Mutations at an antibody interface with a bacterial nucleotidyl transferase domain

The site on this bacterial polymerase nucleotidyl transferase domain-containing protein posed a mixed chemical problem. Aspartates, arginines and exposed hydrophobic side chains shared one surface, so an antibody Fv had to accommodate both signs of charge while covering nonpolar patches.

Target sequence: MPAIESIVAALHPQKIILFGSYACGNPTPDSDVDLLIIMETTDPPTERFMKVARLLRPRLFPVDIVVYTPQEIEEALKHNNAFIREICTRGITLYERS

Starting Fv: VH: QVQLKESGPGLVAPSQSLSITCTVSGFRRSSRLINWVRQPPGKGLEWLGMILRGGNTSYNSALKSRLSISKDNSKSQVFLKMNSLHTDDTARYYCARQTNLGMEYWGQGTTLTVSS VL: DIQMTQSPASLSASVGETVTITCRASGNIEDDLAWYQQKQGKSPQLLVYYADNLLDGVPSRFSGSGSGTQYSLKINSLQPEDFGSYYCQHTYLLPPTFGGGTKLEIK

The predicted pose of the binder on its target:
């Protein structure tokens, strides 16, 4: 929970979605927390990861981070991207800007 | 548990090309954020590049013209390719999975020797 | 690119002594610095993240400190299993460069 608040305060995302084993209810102690962050940015994808990872470093839990813009999500859904479609339909929304 | 294992040719002649495979196994489809790092004998660590889950890459600027990182999600494999090899490319090559904390998971590495 | 200057390059110390290894970044990295330990013949292992946070399972005799461009790893009461090489790495910008390393030899 504090990690999500840090991301929201620093990056002002549109949406944060939990996916993977934690969203499906089958985590183990070694499972990653899988997060999709949807936010406006002009940064290249590798820089986006670095910025989010920096915000999460006070926590001793493994996390996997994927960052897309709203436009990139829209395009992925138009092209029937299986990965994005699964996250958007089966993921758990942890934060959404109203 | 996440495990990484590098495999490569071992010995290669100068001017030829290298392909090293990192096989990621464990809990899930584990070809997430992977870094490549090398270490020449008796020397330090040198970051080579990374590949994100979505396929975007970033490279060491000094080596960028000779490097290519790609992946095959169906096999949970990441590939490091390097062309125009020199004897200075002799090193142990590691793949490592990045988390928000750093490079937490490392393979055991594979040694490349570039020699005629 | 941000360069990491690590010192000393090598260090000899006795069991029970306290040692300090330093890293200087060529620009402000805002505490985005990791420390790795590499025992001979083994892969590197993450010890410290975000300058001063110990990874779970790392002995409390290790401590990281610093800010801005200057960072340190301190090992109190040195033990035989602490010998090996130590590397800092920034993760502030791409490329995430490593320091040159410090070889720690126990007398």
């Amino acid at each position: 929970m504090p990690a999500i608040e840090s991301i929201v305060a620093a990056l002002h995302p549109q949406k944060i979605i939990l996916f993977g084993s934690y969203a499906c209810g089958n985590p183990t102690p070694d499972s990653d927390v899988d997060l999709l962050i949807i936010m406006e940015t002009t940064d290249p994808p590798t820089e986006r990861f670095m910025k989010v990872a920096r915000l999460l470093r006070p926590r001793l839990f493994p996390v996997d981070i994927v960052v897309y813009t709203p436009q990139e999500i829209e395009e992925a859904l138009k092209h029937n991207n299986a990965f994005i479609r699964e996250i958007c339909t089966r993921g758990i929304t942890l934060y959404e800007r109203s | 548990q996440v495990q990484l294992k590098e495999s490569g040719p071992g010995l290669v002649a100068p001017s030829q090309s290298l392909s090293i495979t990192c096989t990621v196994s464990g809990f899930r489809r584990s070809s997430r954020l992977i870094n490549w790092v090398r270490q020449p004998p008796g020397k330090g660590l040198e970051w080579l590049g990374m590949i994100l889950r979505g396929g975007n890459t970033s490279y060491n600027s000094a080596l960028k013209s000779r490097l290519s990182i790609s992946k095959d999600n169906s096999k949970s494999q990441v590939f490091l390719k390097m062309n125009s090899l020199h004897t200075d490319d002799t090193a142990r090559y590691y793949c490592a999975r990045q988390t928000n904390l750093g490079m937490e998971y490392w393979g055991q590495g594979t040694t490349l020797t570039v020699s005629s | 690119d941000i360069q990491m200057t690590q010192s000393p390059a090598s260090l000899s110390a006795s069991v029970g002594e306290t040692v300090t290894i330093t890293c200087r970044a060529s620009g402000n990295i805002e505490d985005d610095l990791a420390w790795y330990q590499q025992k001979q013949g083994k892969s590197p292992q993450l010890l410290v993240y975000y300058a001063d946070n110990l990874l779970d399972g790392v002995p409390s005799r290790f401590s990281g400190s610093g800010s801005g461009t200057q960072y340190s790893l301190k090992i109190n009461s040195l033990q035989p299993e602490d010998f090996g090489s130590y590397y800092c790495q920034h993760t502030y910008l791409l490329p995430p460069t490593f320091g040159g390393g410090t070889k720690l030899e126990i007398k």

All structures and binding effects described here came from computational prediction, not laboratory testing. Antibody residues are labelled heavy or light and numbered sequentially along each chain; unlabelled residues belong to the target. Each round mutated the incumbent, the best design up to that point.

Round 1. Heavy R28Y+L33I+N100L replaced the residues contacting, respectively, Ser21, Phe49 and a patch of Ala53, Leu56 and Val63. Our model estimated that binding diminished. No reliable pose emerged, although losing the side-chain hydrogen bonds to Ser21 and the Leu56 backbone may have contributed.

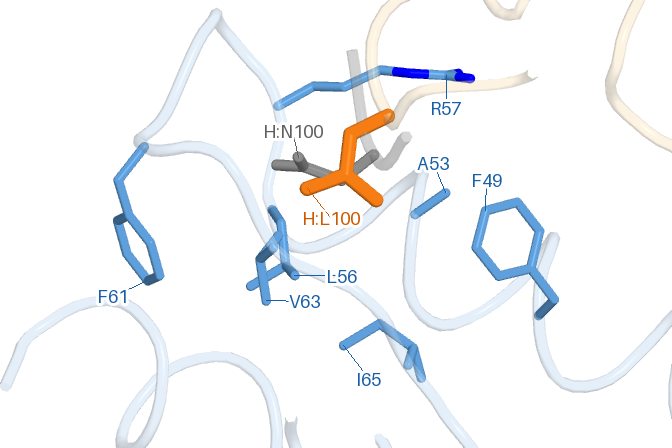
Heavy N100L is shown near Ala53, Leu56 and Val63, with the old side chain gray, the new one orange and target residues blue. The close-ups each come from a single predicted structure, whose polar contacts are dashed; the text follows the consensus of the predictions, so the two can differ.

Round 2. Heavy R28L+L52H and light Y92E changed the residues touching Ser21, the Pro45/Thr46/Phe49 patch and Arg54, respectively. The modelled complex appeared less stable than the incumbent's. Its pose was uncertain, but histidine plausibly suited that largely nonpolar patch less well than leucine.

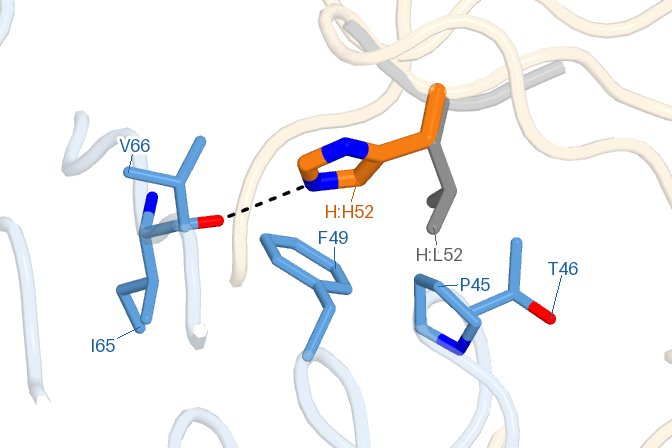
Heavy L52H is shown with Pro45, Thr46 and Phe49.

Round 3. The binder was altered by heavy M50E+N56M and light T91V, where the original residues lay against Thr46 and Pro45 and grazed Met50, respectively. Its predicted grip loosened. No placement was dependable; burying a glutamate beside Thr46 was one possible cost.

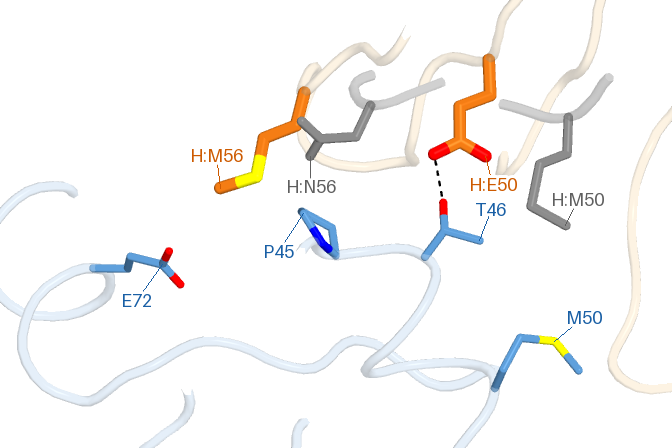
Heavy N56M+M50E is shown near Pro45 and Thr46.

Round 4. Heavy R28S+R32K+N100S replaced the partner of Ser21, an arginine salt-bridged to Asp32, Asp34 and Asp64, and the asparagine bonded to the Leu56 backbone. Predicted binding came out about equal to the incumbent's. Heavy Ser28 made no lasting contact, but heavy Lys32 kept all three salt bridges and heavy Ser100 bonded to the Phe61 and Val63 backbone, suggesting adequate polar substitutes. The mutations were not retained.

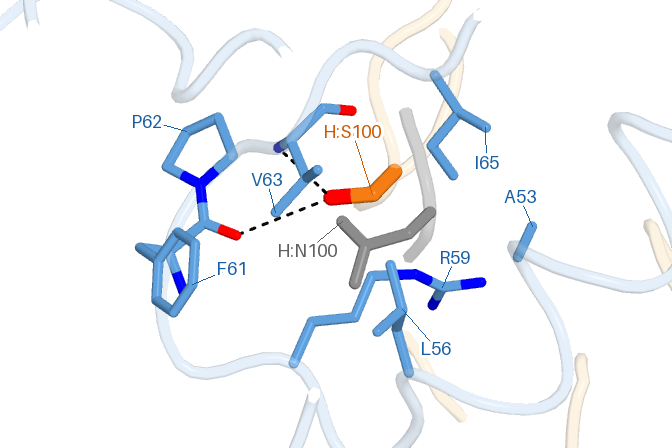
Heavy N100S is shown with Leu56, Phe61 and Val63.

Round 5. Heavy S58H and light Y49W enlarged residues that rested on Thr46 and Leu60, respectively. The model estimated that binding fell. Crowding was conceivable, but without a trustworthy pose the cause remained open.

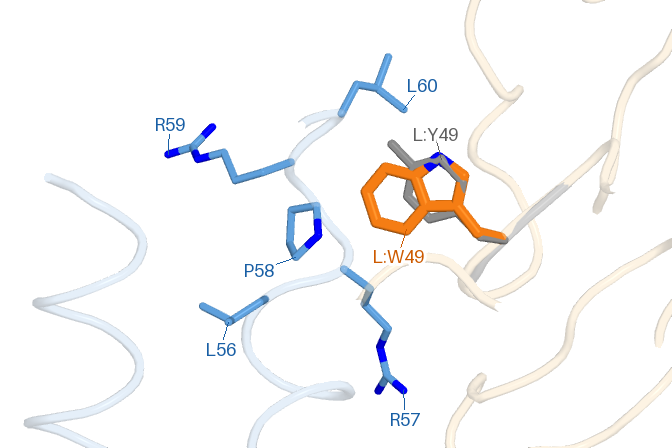
Light Y49W is overlaid on the incumbent's pose near Arg59 and Leu60.

Round 6. Heavy L52K and light L54F changed the leucine covering Pro45, Thr46 and Phe49 and another with no regular contact. The predicted complex appeared less stable. The pose was unresolved, though lysine would have brought an unpaired charge to a hydrophobic patch.

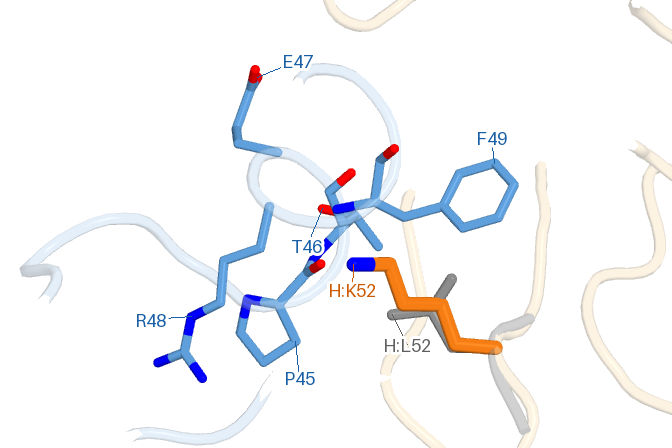
Heavy L52K is overlaid on the incumbent's pose beside Pro45, Thr46 and Phe49.

Round 7. Heavy S30T+R32K+T99N altered a noncontacting serine, the arginine bridging three aspartates and a threonine brushing Phe49 and Val63. The computed grip tightened, and this variant became the incumbent. Heavy Lys32 bridged Asp34 and Asp64, while heavy Asn99 lightly touched Asp32 and Pro62 as well. Heavy Asn100 gained a backbone-to-backbone hydrogen bond with Val63, so a better-seated CDR-H3 may have helped.

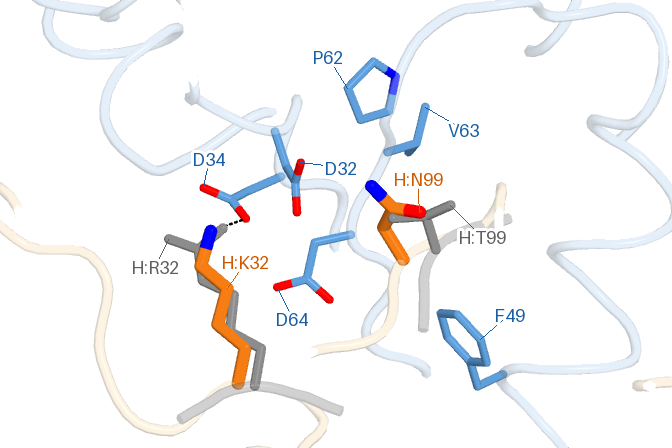
Heavy R32K+T99N is shown with Asp32, Asp34, Pro62 and Asp64.

Round 8. Heavy N100S and light E30D+T91S shortened residues that bonded to Val63, bonded to Arg57 and grazed Met50, respectively. Predicted binding came out level, and the incumbent stayed. Heavy Ser100 preserved the Val63 hydrogen bonds. Light Asp30 added a salt bridge to Arg57, perhaps too exposed to contribute much.

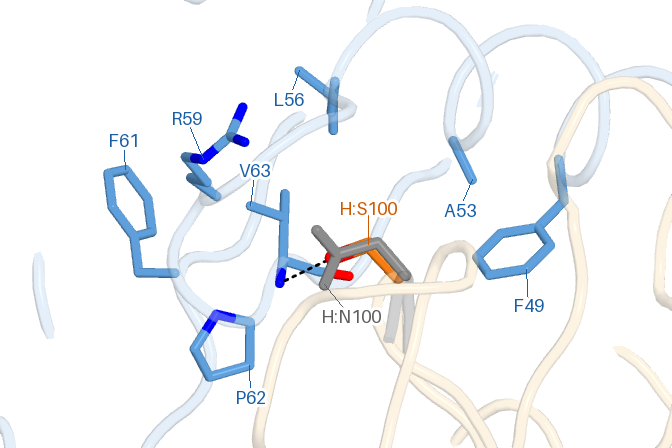
Heavy N100S is shown beside Pro62 and Val63.

Round 9. Heavy N56G+Y105W and light P96Y replaced residues touching Pro45, the Asp30 backbone and Met50, respectively. The model estimated that binding rose, so all three were kept. Heavy Gly56 only skimmed the target, heavy Trp105 lost contact and light Tyr96 lay against Met50. Heavy Leu52 gained packing on Phe49, possibly because glycine let CDR-H2 settle, although no mutation was tested alone.

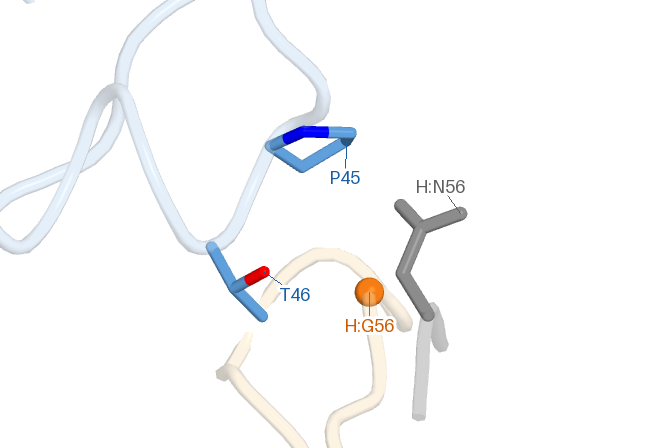
Heavy N56G is shown with Pro45 and Thr46.

Round 10. Heavy G56D and light D32L+T91H changed the glycine near Pro45, an aspartate salt-bridged to Arg57 and the threonine near Met50. The modelled complex appeared less stable. Heavy Asp56 met Pro45, and light His91 still only grazed Met50. Light Leu32 rested on Arg54 but could not pair with Arg57, a likely penalty on this basic surface.

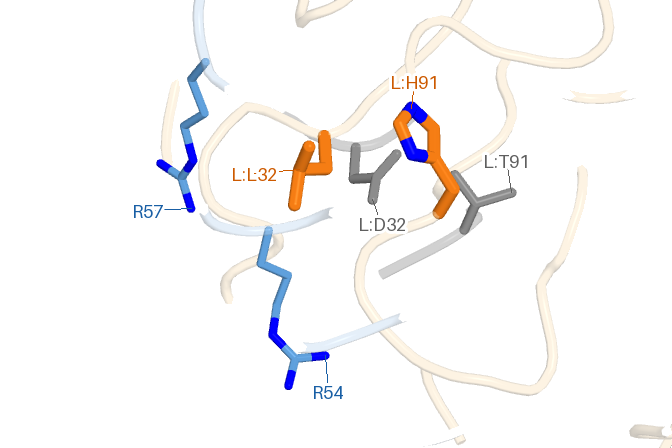
Light D32L+T91H is shown with Arg54 and Arg57.

Round 11. The binder received light Y50F+Y92H, at tyrosines lying against Arg57 and Pro58, and against Arg54, respectively. Its predicted grip was essentially unchanged, and the incumbent stood. Light Phe50 still covered Arg57, and light His92 kept the hydrogen bond from its backbone to Arg54, suggesting that the lost packing was dispensable.

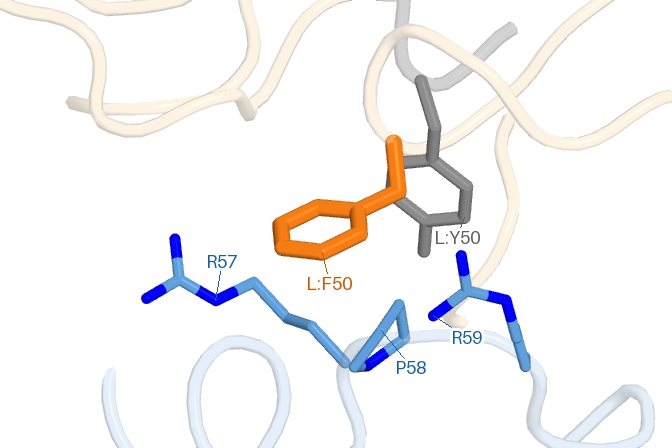
Light Y50F is shown near Arg57, Pro58 and Arg59.

Round 12. Heavy R53H and light L93S+L94V replaced an arginine that bridged Asp34 and Asp64 and packed against Phe19, Val66 and Phe83, along with two leucines near Met50. Predicted binding came out weaker. The pose shifted, light Val94 lost Thr46, and heavy His53 retained only Val66. Histidine probably lacked the reach and charge to serve both the acidic and aromatic residues.

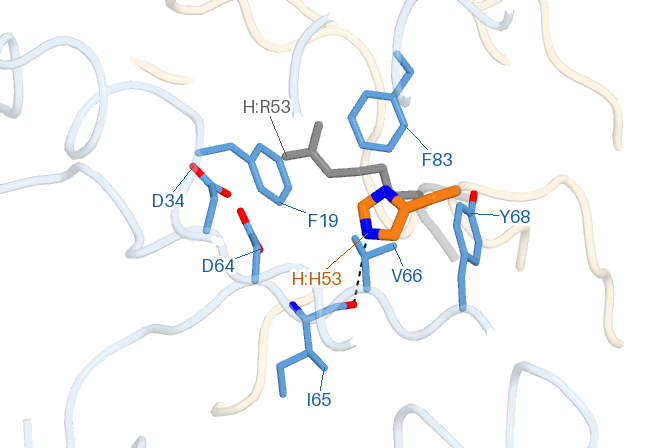
Heavy R53H is shown with Phe19, Asp34, Asp64, Val66 and Phe83.

Round 13. Heavy R29K+L52Y changed an arginine then without stable contacts and the leucine on Pro45, Thr46 and Phe49. The model estimated that binding dropped sharply. Heavy Lys29 remained unengaged, while heavy Tyr52 bonded to the Ile65 and Val67 backbone but lost Thr46. The new bonds apparently did not compensate for a poorer fit.

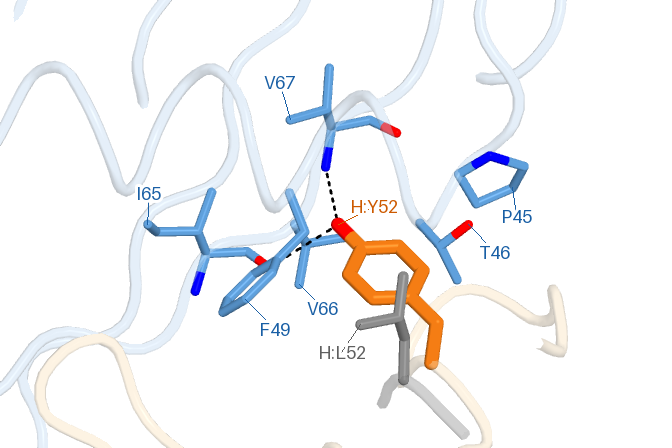
Heavy L52Y is shown with Pro45, Thr46, Phe49, Ile65 and Val67.

Round 14. Heavy G54M+G56S added side chains at glycines that skimmed Tyr68 and Pro45/Thr46, respectively. The computed complex appeared less stable. Both new residues contacted Pro45, and heavy Met54 also met Tyr68. The added contacts did not explain the loss, though the CDR-H2 turn may have been strained.

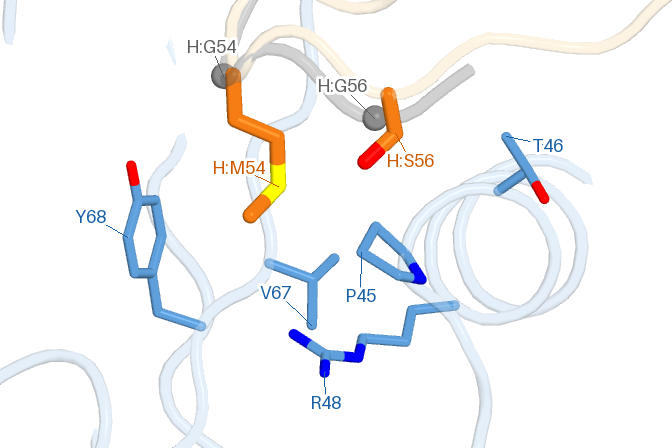
Heavy G54M+G56S is shown near Pro45 and Tyr68.

Round 15. Heavy F27P+L52Q and light Y50I altered a phenylalanine by then out of contact, the leucine on the Phe49 patch and the tyrosine on Arg57 and Pro58. The predicted grip loosened greatly. Heavy Pro27 stayed unengaged, and light Ile50 touched Arg57 and Arg59. Heavy Gln52 bonded to the Pro45 and Thr46 backbone but left Phe49, again suggesting that hydrogen bonds were a poor substitute for leucine's fit.

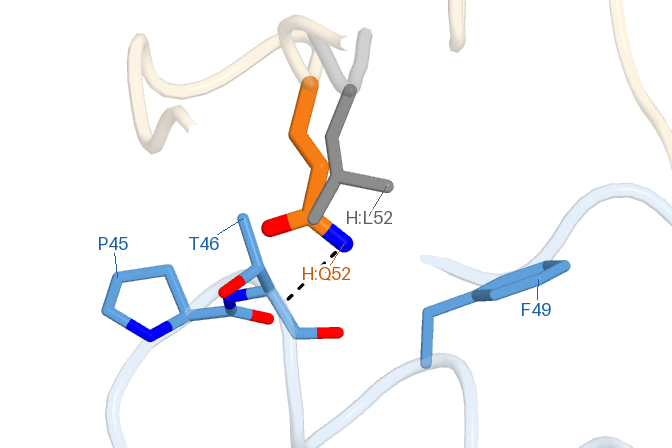
Heavy L52Q is shown with Pro45, Thr46 and Phe49.

Round 16. Heavy G54T+N100S replaced the glycine near Tyr68 and an asparagine then bonded to the Arg59 and Phe61 backbone. Predicted binding came out stronger, and both were carried forward. Heavy Thr54 packed against Tyr68, heavy Ser100 bonded to Phe61 and Val63, and light Tyr50 gained a hydrogen bond to Arg57. Because N100S had appeared in two neutral variants, the compact threonine was a plausible but unproven contributor.

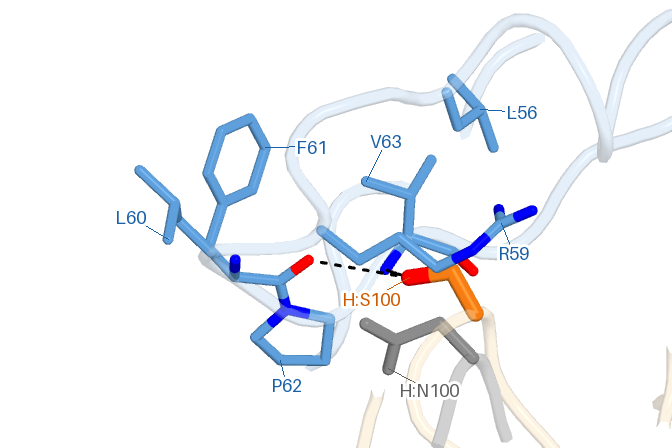
Heavy N100S is shown with Arg59, Phe61 and Val63.

Round 17. Heavy R28S+E104N removed an arginine that no longer held the target and a glutamate close to Asp32. The model estimated that binding improved, giving a new incumbent. Neither replacement made a persistent contact, and light Tyr50 lost its hold on Arg57. Relief of repulsion from Asp32 was the likeliest explanation.

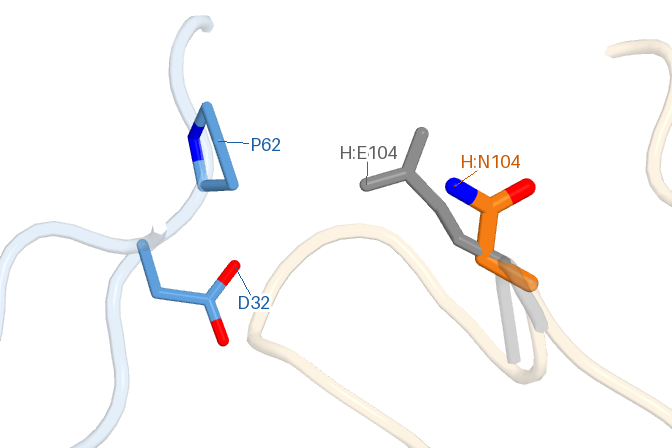
Heavy E104N is shown near Asp32 and Pro62.

Round 18. Heavy R29F+S31I replaced an arginine now salt-bridged to Glu86 and a noncontacting serine. The modelled complex appeared more stable, and both were retained. Heavy Phe29 lay against Ala82, Phe83 and Glu86, whereas heavy Ile31 stayed clear. Covering this helical surface probably outweighed an exposed salt bridge.

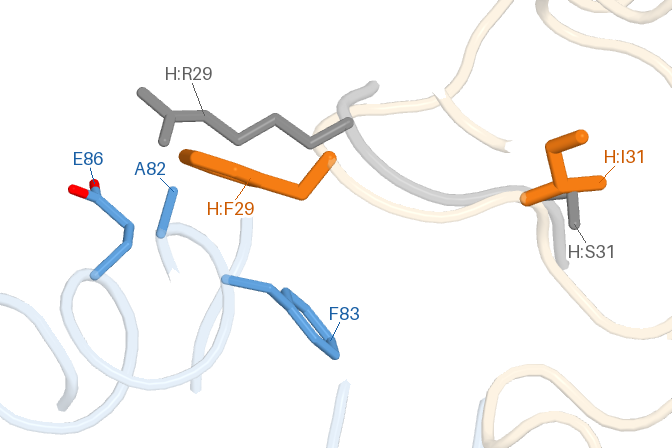
Heavy R29F+S31I is shown with Ala82, Phe83 and Glu86.

The round 18 design, combining rounds 7, 9, 16, 17 and 18, was the best overall. It had a confidently modelled interface and was predicted to bind far better than the starting Fv.

Final Fv: VH: QVQLKESGPGLVAPSQSLSITCTVSGFSFTIKLINWVRQPPGKGLEWLGMILRTGGTSYNSALKSRLSISKDNSKSQVFLKMNSLHTDDTARYYCARQNSLGMNWWGQGTTLTVSS VL: DIQMTQSPASLSASVGETVTITCRASGNIEDDLAWYQQKQGKSPQLLVYYADNLLDGVPSRFSGSGSGTQYSLKINSLQPEDFGSYYCQHTYLLPYTFGGGTKLEIK

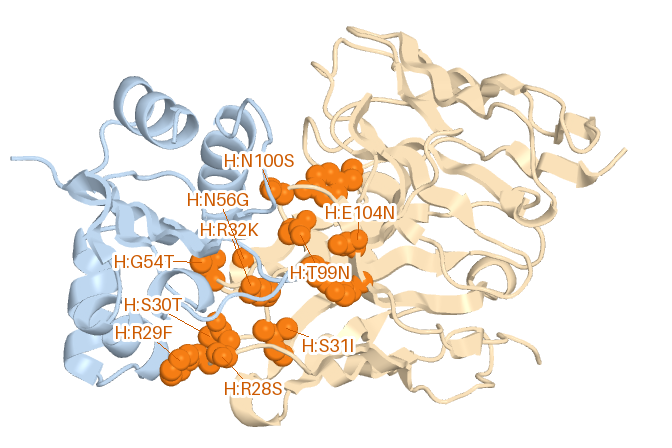
The final complex is shown with the target pale blue, the binder pale orange and side chains differing from the start as orange spheres.

Although mutations were always tested in groups, the predictions favored a consistent division of chemistry. The acidic cluster of Asp32, Asp34 and Asp64 was matched by positive charge at heavy Lys32, Arg53 and Arg97, with a neutral residue at heavy 104. The basic side was met by light Asp32, paired with Arg57 and Arg59, and an aromatic ring at light 50. Nonpolar surfaces took heavy Leu52 on Pro45, Thr46 and Phe49, heavy Phe29 on Phe83, compact heavy Thr54 on Tyr68, and light Leu94 and Tyr96 on Met50. The exposed Val63 backbone suited a small polar residue at heavy 100. The predictions disfavored variants with polar or bulkier replacements for heavy Leu52, side chains in place of heavy Gly56, or loss of charge at heavy Arg53 or light Asp32.